# Designing a minibinder for a DUF1579 domain-containing protein from Actinomycetes

Target sequence: MQPHTEPPTQPQRRSGGPHPWGPLLGEWSIEGTHPGLPGTVVHGHAVFEWLPDQAFLIQRSHYDHPEIPDGLTVTGILDGKPVMHYFDPRGVHRVFEVEITAGTWRYRNDTPGFSQRFTGTLSPDTIVGHGELSRDGVTWDDDLDLTYRRIGRAGRPSTA

Starting binder: GLSIEEQKEEFKEMLKKMEKYLEKLLKRVPGGDKKELRKLIKALIKELKKVLDKVDELDDDEEESEEFMMKNEPKVRKRMFSIIFER

The two are predicted to dock like this:
Amino acid sequence: MQPHTEPPTQPQRRSGGPHPWGPLLGEWSIEGTHPGLPGTVVHGHAVFEWLPDQAFLIQRSHYDHPEIPDGLTVTGILDGKPVMHYFDPRGVHRVFEVEITAGTWRYRNDTPGFSQRFTGTLSPDTIVGHGELSRDGVTWDDDLDLTYRRIGRAGRPSTA
Amino acid sequence: GLSIEEQKEEFKEMLKKMEKYLEKLLKRVPGGDKKELRKLIKALIKELKKVLDKVDELDDDEEESEEFMMKNEPKVRKRMFSIIFER
């Protein structure tokens, strides 16, 4: 009786398929809005790229606004859980639990009495993101919205 | 092309939305570790009320009203950005 001769009762999800964070890769323009800043659209830019062997996903972000710091994120596995570390030039460091399932990119940070979360709906060329905040982890209010649009997906070369 | 009266109405509507958001945020931010953030929120609410009162007091003199709005809008937006991104 060997394990490899017994058919599984449920398909194993350990396949050689694409990395679950792969849809984030590349360059993106960003448009941001916030309910506390009506009429304002903030423009920005993000680049997601792998460190070697896909061990970590790196994001560098920049916004065309002097009050918004550039950001660096490093996403990887910590104790079996995907986490995203955020850093900025103010010396801020935050850790978010992160997941990508069913075309949705989510991350969340909790501190006592204050939680922030993000939900991004993924398409090949667009991420529509909605940010929320909470005091109690149960009631959530709108916060920052971010729409990412892919840059540099060049058209196919001419075959003429 | 907005008239000065339409510009003043949009400006006031913007400030009222900012104030409403800040009052909701103040209810969600606890004391203790967030005491300084609460102070910033309260100070901006107070400033928004002063700016609203002043814009209501200005004549329909187009130049005076436009100058007031052009000077004050960036200042309140900068403070709002600071609150949003300091959290």
């Amino acid at each position: 009786m060997q394990p490899h001769t017994e058919p599984p009762t449920q398909p194993q999800r350990r396949s050689g398929g694409p990395h679950p964070w792969g849809p984030l890769l590349g360059e993106w323009s960003i448009e941001g809005t916030h309910p506390g800043l009506p009429g304002t659209v903030v423009h920005g830019h993000a680049v997601f790229e792998w460190l070697p062997d896909q061990a970590f996903l790196i994001q560098r972000s920049h916004y065309d606004h002097p009050e918004i710091p550039d950001g660096l994120t490093v996403t990887g596995i910590l104790d079996g859980k995907p986490v995203m570390h955020y850093f900025d030039p103010r010396g801020v460091h935050r850790v978010f639990e992160v997941e990508i399932t069913a075309g949705t990119w989510r991350y969340r940070n909790d501190t006592p009495g204050f939680s922030q979360r993000f939900t991004g709906t993924l398409s090949p060329d667009t991420i529509v993101g909605h940010g929320e905040l909470s005091r109690d982890g149960v009631t959530w209010d709108d916060d920052l919205d971010l729409t990412y649009r892919r840059i540099g997906r060049a058209g196919r070369p001419s075959t003429a | 092309g907005l008239s000065i009266e339409e510009q003043k109405e949009e400006f006031k509507e913007m400030l009222k939305k900012m104030e409403k958001y800040l009052e909701k945020l103040l209810k969600r931010v606890p004391g203790g570790d967030k005491k300084e953030l609460r102070k910033l929120i309260k100070a901006l609410i107070k400033e928004l009320k002063k700016v609203l009162d002043k814009v209501d007091e200005l004549d329909d003199d187009e130049e005076e009203s436009e100058e007031f709005m052009m000077k004050n809008e960036p200042k309140v937006r900068k403070r709002m950005f600071s609150i949003i991104f300091e959290r």

Every structure and binding effect described here is computed, not measured.

## 1. Arg28Leu and Glu86Leu

What is your call on Arg28Leu with Glu86Leu in the binder: keep, cut, or indifferent? Cut; predicted binding worsens sharply, and the starting design remains the incumbent, or best so far.

Binder Arg28, in helix 1, lies against target Leu133 and Arg135 and forms a salt bridge with Asp141. The binder's loop residue Glu86 only grazes target Arg90 and Arg94. Leucine cannot pair with Asp141, a plausible cost, but the variant has no reliable pose to inspect.

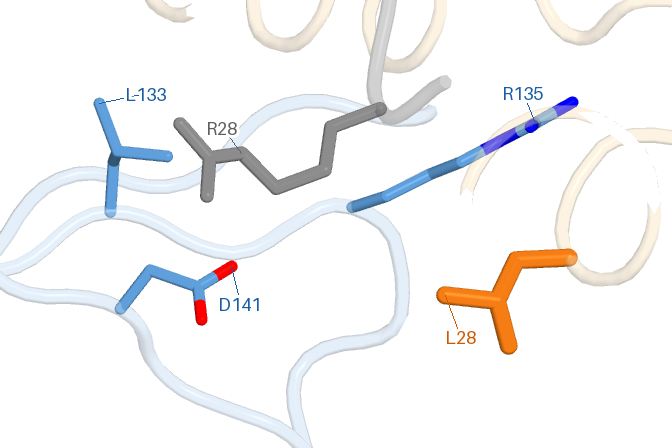
Arg28Leu overlaid on the earlier pose near target Leu133, Arg135 and Asp141, with the old side chain gray, the new one orange and target residues blue. Only one of the repeated predictions is pictured each time, with dashes for its possible hydrogen bonds; the text follows the consensus of the predictions, so the two can differ.

## 2. Tyr21Arg and Arg87Pro

Do Tyr21Arg and Arg87Pro compromise binding? Yes, predicted binding is severely compromised, and both are dropped.

Binder Tyr21, in helix 1, covers target His34, Pro35 and Gly36. At the binder's tail, Arg87 touches target Phe114, pairs with Asp143 and makes a backbone hydrogen bond to Arg94. Losing either the aromatic ring or the terminal positive side chain could explain why no convincing complex emerges.

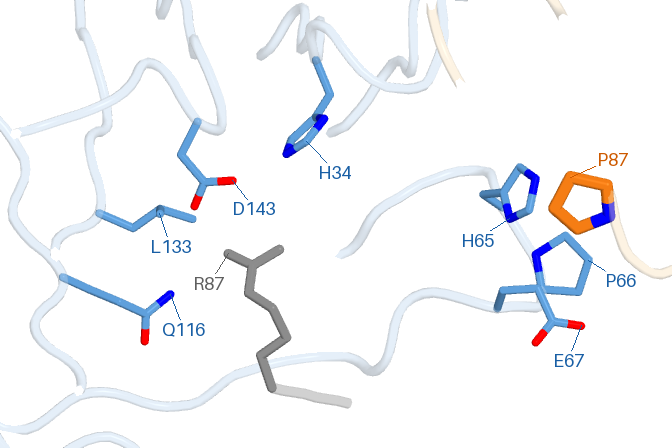
Arg87Pro overlaid on the earlier pose, with target residues including Gln116, Leu133 and Asp143.

## 3. Arg28Lys and Lys34Glu

How does the variant with Arg28Lys and Lys34Glu fare against the incumbent? It is predicted to fare better and becomes the incumbent.

Binder Lys28 gives up target Leu133 but preserves the salt bridge to Asp141. In the following binder loop, Lys34 has no steady partner, whereas Glu34 pairs with target Arg135. Binder Met18 and Ile84 pick up target Pro38 and Gly36, respectively, while binder Lys27 loses its backbone hydrogen bond to Arg135. Matching both target charges probably helps, although neither replacement is tested alone.

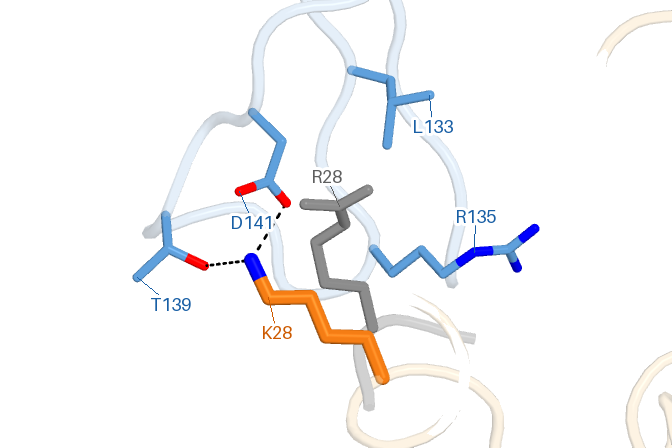
Arg28Lys beside target Leu133, Arg135, Thr139 and Asp141.

## 4. Lys17Gln and Glu73Lys

Would you keep Lys17Gln with Glu73Lys, cut them, or call it even? Cut them; modelled binding is far worse.

Binder Lys17, in helix 1, rests on target Pro38, while Glu73, in helix 3, has no lasting target contact. The shorter, neutral glutamine may cover the proline less well, but without a trustworthy pose that is conjecture.

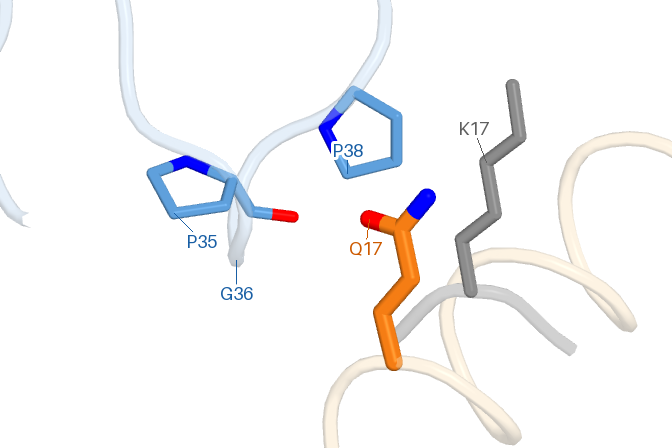
Lys17Gln overlaid on the earlier pose near target Pro35, Gly36 and Pro38.

## 5. Tyr21Leu, Lys28His, Met80Arg and Phe85Trp

Is binding compromised by Tyr21Leu, Lys28His, Met80Arg and Phe85Trp? Yes, badly so in the prediction, and the incumbent stays.

The binder loses its ring at position 21 and its dependable positive charge opposite target Asp141. In helix 3, a charged arginine replaces Met80 against target Gly36 and Leu37, and a larger ring replaces Phe85 against target Ile68 and Leu144. Any of these might account for the uncertain placement of the binder.

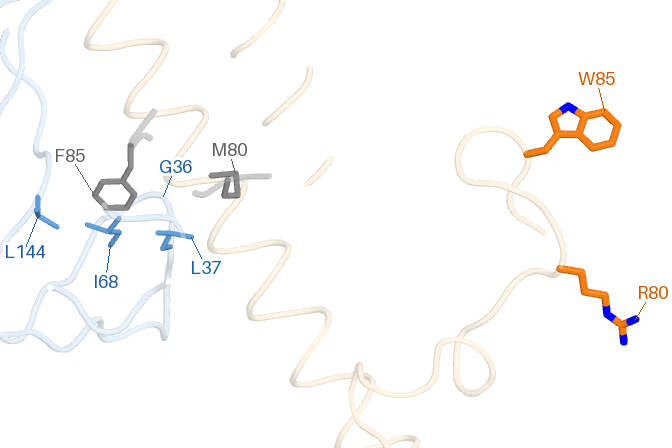
Phe85Trp and Met80Arg overlaid on the earlier pose near target Gly36, Leu37, Ile68 and Leu144.

## 6. Met18His, Arg77Glu, Phe85Asp and Arg87Tyr

How do Met18His, Arg77Glu, Phe85Asp and Arg87Tyr together compare with the incumbent? They are predicted to fare far worse and are discarded.

In the incumbent, binder Met18 touches target Pro38, Arg77 hydrogen-bonds to target Thr40 and the Pro38 backbone, and Arg87 lies on target Phe114. Placing aspartate at binder position 85, against the oily target Ile68 and Leu144, looks especially costly, though no dependable pose supports singling it out.

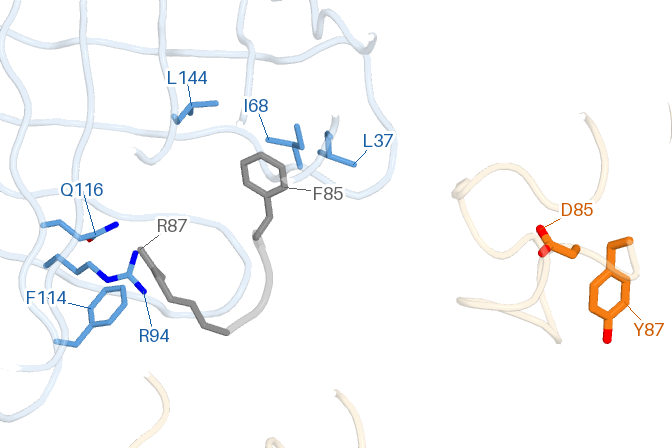
Arg87Tyr and Phe85Asp overlaid on the earlier pose, with target residues including Ile68, Arg94, Phe114 and Leu144.

## 7. Arg38His and Phe81Ile

Keep, cut, or indifferent on Arg38His with Phe81Ile? Cut; computed binding worsens greatly.

Binder Arg38, in helix 2, has no steady target contact. Binder Phe81, in helix 3, sits among target Leu37, Val42, His65, Glu67 and Ile68. Isoleucine is smaller but still hydrophobic. The variant cannot be placed reliably, and the old contacts do not reveal which replacement is responsible.

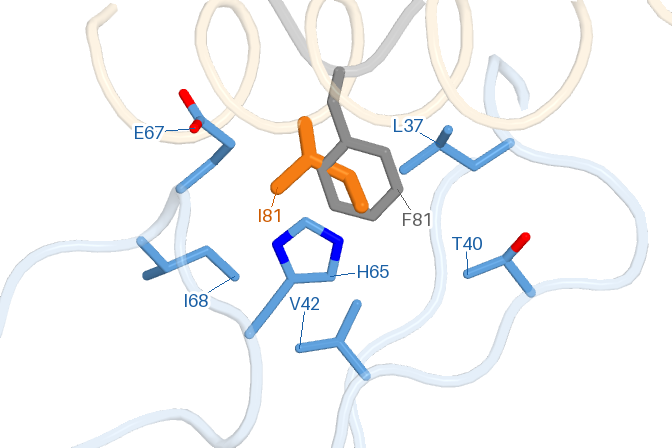
Phe81Ile among target Leu37, Thr40, Val42, His65, Glu67 and Ile68.

## 8. Glu5Lys, Lys17Arg, Leu40Met and Arg87Lys

Do Glu5Lys, Lys17Arg, Leu40Met and Arg87Lys weaken binding? Yes, predicted binding falls steeply, and none is retained.

Binder Glu5 and Leu40, in helices 1 and 2, do not steadily touch the target. Binder positions 17 and 87, which meet target Pro38 and Phe114, both stay positive. Such mild interface changes do not readily explain the loss of a credible pose.

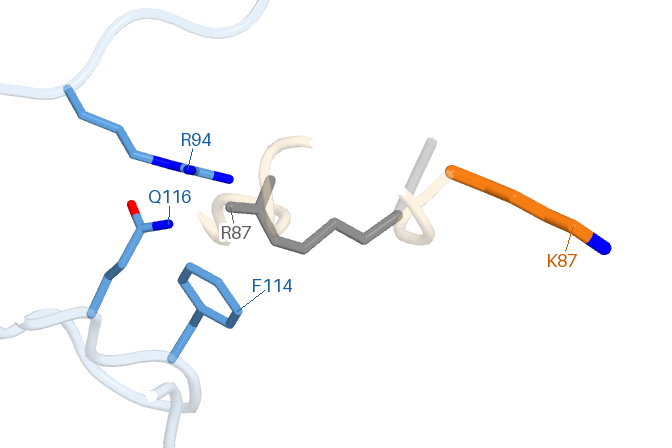
Arg87Lys near target Arg94, Phe114 and Gln116.

## 9. Met18Ser and Ile84Phe

How does the variant carrying Met18Ser and Ile84Phe fare? Far worse than the incumbent, by prediction, so it is set aside.

Serine offers little of the nonpolar surface that binder Met18 lays on target Pro38. Binder Ile84, in helix 3, fits against target His34, Gly36 and Leu37, where phenylalanine may be too bulky. Both explanations are tentative because the modelled complex is unreliable.

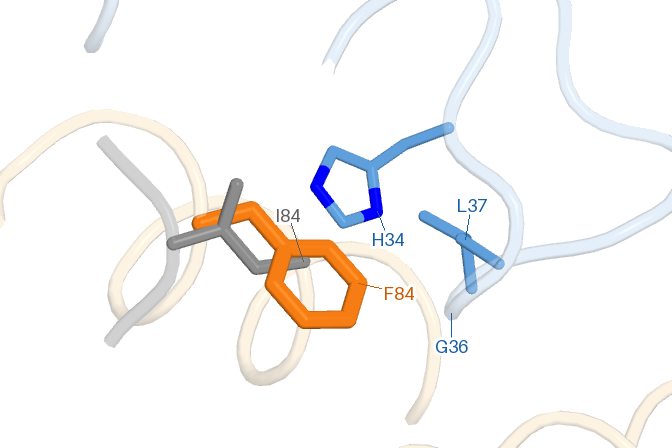
Ile84Phe beside target His34, Gly36 and Leu37.

## 10. Leu25Gly, Lys28Leu, Glu34Leu and Glu86His

What is your call on Leu25Gly, Lys28Leu, Glu34Leu and Glu86His? Cut; predicted binding is much worse.

The leucines at binder positions 28 and 34 cannot sustain the salt bridges to target Asp141 and Arg135. Binder Leu25 and Glu86 only brush target Arg135 and Arg90, respectively, but glycine at 25 could also loosen helix 1. No clear pose remains to distinguish these effects.

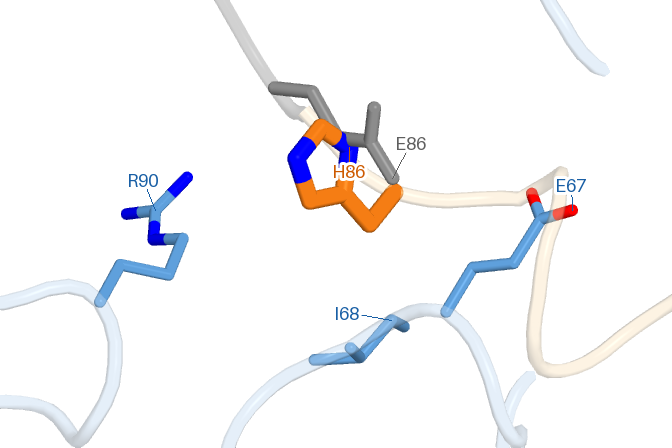
Glu86His overlaid on the earlier pose near target Glu67, Ile68 and Arg90.

## 11. Arg77Gly and Phe81Trp

Do Arg77Gly and Phe81Trp compromise binding? Yes, heavily in the model, and the incumbent stands.

Glycine removes binder Arg77's hydrogen bonds to target Pro38 and Thr40 and may destabilize helix 3. A turn later, tryptophan may crowd the space between target Leu37, His65 and Ile68. The binder's position becomes too uncertain to check either idea.

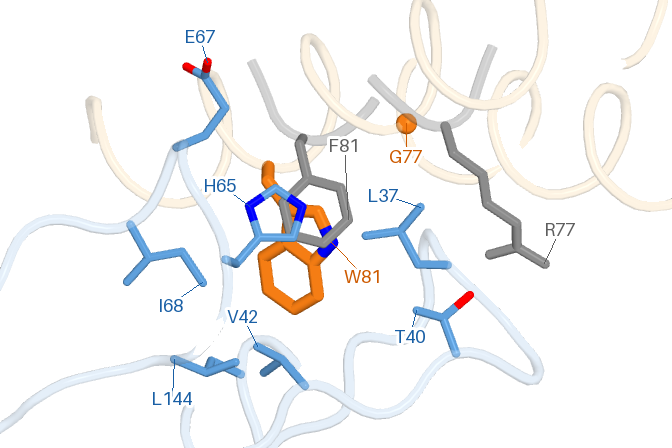
Phe81Trp and Arg77Gly, with target residues including Leu37, Thr40, His65 and Ile68.

## 12. Lys35Pro, Glu73Lys, Arg77Val and Phe81Ile

How does the variant with Lys35Pro, Glu73Lys, Arg77Val and Phe81Ile compare with the incumbent? It is predicted to fare far better, and all four replacements carry forward.

Binder Val77 forgoes arginine's hydrogen bonds and just skims target Leu37 and Thr40. Binder Ile81 lets go of target Val42 but holds Leu37, His65, Glu67 and Ile68. Binder Lys78 gains target His65, while Ile84 loses target Gly36 and Phe85 loses target Leu144. Binder positions 35, in helix 2, and 73 make no steady contact before or after.

Smaller hydrophobic side chains at 77 and 81 may together seat helix 3 better, but the contacts do not fully explain the gain. Glu73Lys and Phe81Ile also appear in the much poorer variants 4 and 7, so their value seems to depend on the accompanying replacements.

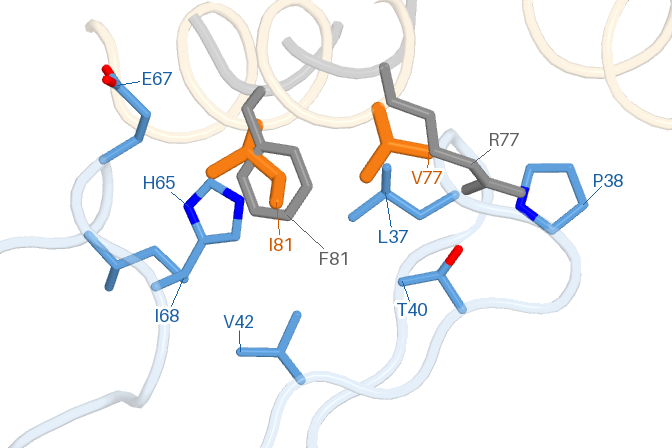
Phe81Ile and Arg77Val, with target residues including Leu37, Thr40, His65, Glu67 and Ile68.

## 13. Glu34Arg, Leu37Asn, Lys78Leu and Ile84Val

Should Glu34Arg, Leu37Asn, Lys78Leu and Ile84Val be kept, cut, or met with indifference? Cut; expected binding worsens markedly.

Binder Arg34 would face target Arg135 with a like charge, and asparagine replaces binder Leu37, which grazes that same arginine from helix 2. Binder Leu78 removes a positive charge beside target His65 and Glu67, and Val84 offers less surface to target His34 and Leu37. Each is a possible cost, and no reliable pose separates them.

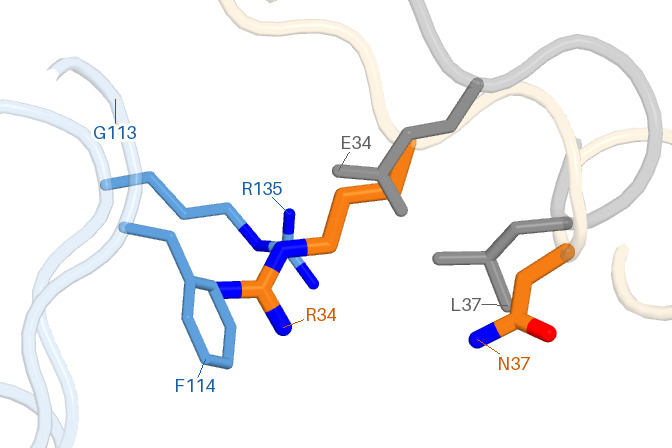
Glu34Arg and Leu37Asn overlaid on the earlier pose near target Gly113, Phe114 and Arg135.

## 14. Val76Ala and Ser82Arg

Do Val76Ala and Ser82Arg compromise binding? No, predicted binding is intact but about unchanged, so the incumbent stays.

In helix 3, binder Ser82 hydrogen-bonds to target Glu67, which Arg82 scarcely reaches despite its opposite charge. Binder position 76 has no steady target contact either way, and Val77 now settles against target Leu37. The serine's hydrogen bond appears dispensable here.

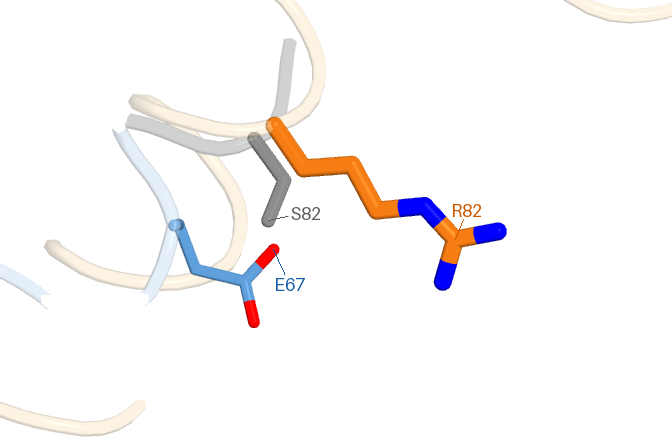
Ser82Arg beside target Glu67.

## 15. Glu67Lys and Ser82Arg

How does the binder with Glu67Lys and Ser82Arg fare against the incumbent? About equally in the prediction, and neither replacement is adopted.

The binder's own position 67, in helix 3, makes no steady contact with either charge. Binder Arg82 again only brushes target Glu67, which now forms a salt bridge with binder Lys78. That pairing may offset the lost hydrogen bond, but it brings no clear net gain.

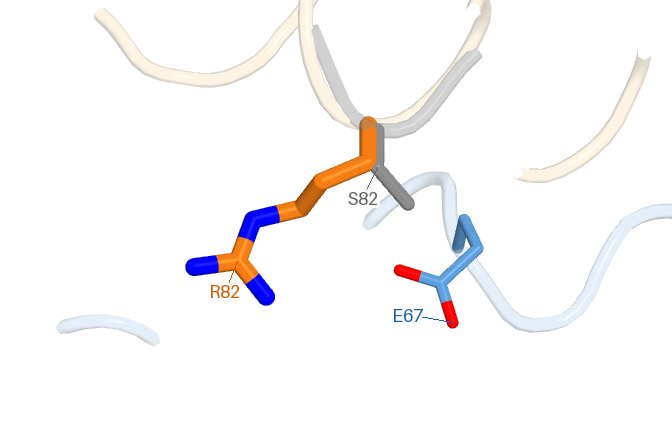
Ser82Arg with target Glu67.

## 16. Lys17Arg, Glu34Tyr, Leu37Pro and Phe85Arg

Keep, cut, or indifferent on Lys17Arg, Glu34Tyr, Leu37Pro and Phe85Arg? Cut; predicted binding worsens.

Binder Arg17 still rests on target Pro38, joined by binder Met14. Binder Tyr34, Pro37 and Val29 all lose touch with target Arg135, and Lys28 no longer packs against target Asp141. Binder Arg85 trades target Ile68 for a salt bridge and hydrogen bond with Glu67. It keeps the backbone hydrogen bond to target Arg90 but brings a like charge close to it. The new polar contacts apparently fail to repay these losses.

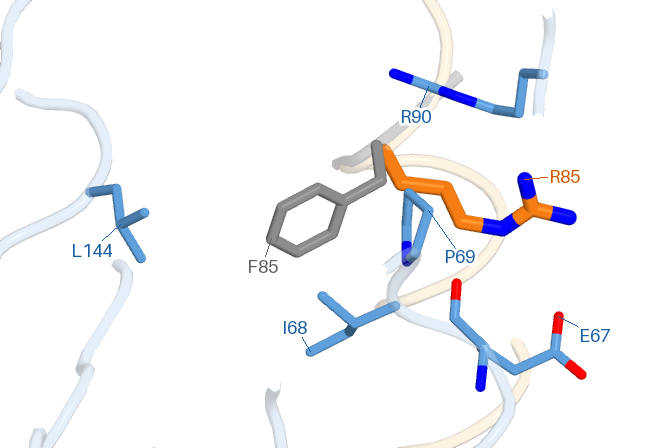
Phe85Arg among target Glu67, Ile68, Pro69, Arg90 and Leu144.

## The best design and what the target wants

Variant 12 is the best overall and is predicted to bind far better than the start, with a confidently modelled interface. It carries Arg28Lys, Lys34Glu, Lys35Pro, Glu73Lys, Arg77Val and Phe81Ile.

Final binder: GLSIEEQKEEFKEMLKKMEKYLEKLLKKVPGGDEPELRKLIKALIKELKKVLDKVDELDDDEEESEEFMMKNKPKVVKRMISIIFER

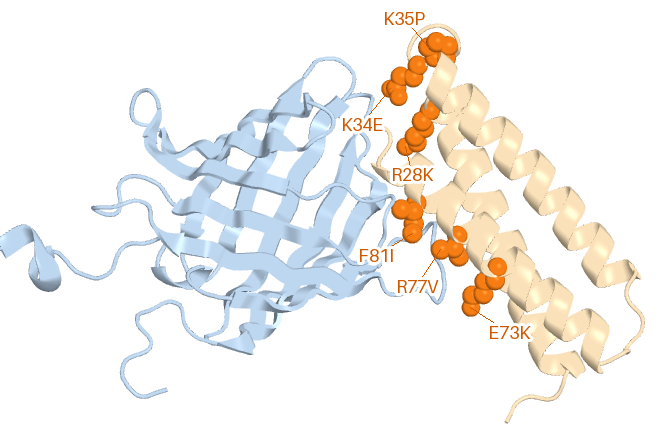
The final complex, with the target pale blue, the binder pale orange and side chains that differ from the start as orange spheres.

The predictions favor a hydrophobic face on binder helix 3, with Met80, Ile81, Ile84 and Phe85 covering the target's His34, Gly36, Leu37, His65 and Ile68. Compact side chains suit binder positions 77 and 81 in the winning combination. From helix 1, the binder's aromatic Tyr21 and long Lys17 and Met18 cover the target loop from His34 to Pro38.

Around this core, they favor complementary charges: binder Lys24 and Lys28 against target Asp141, binder Glu34 against target Arg135, and binder Arg87 against target Asp143 and Phe114. Binder Lys78 lies by target His65 and Glu67, while position 82 tolerates serine or arginine.

The models argue against removing those charge pairs, putting charges at binder positions 80 or 85, enlarging the side chains at 81, 84 or 85, and placing glycine within the helices. Because every variant combines replacements, these are tendencies rather than rules for single positions.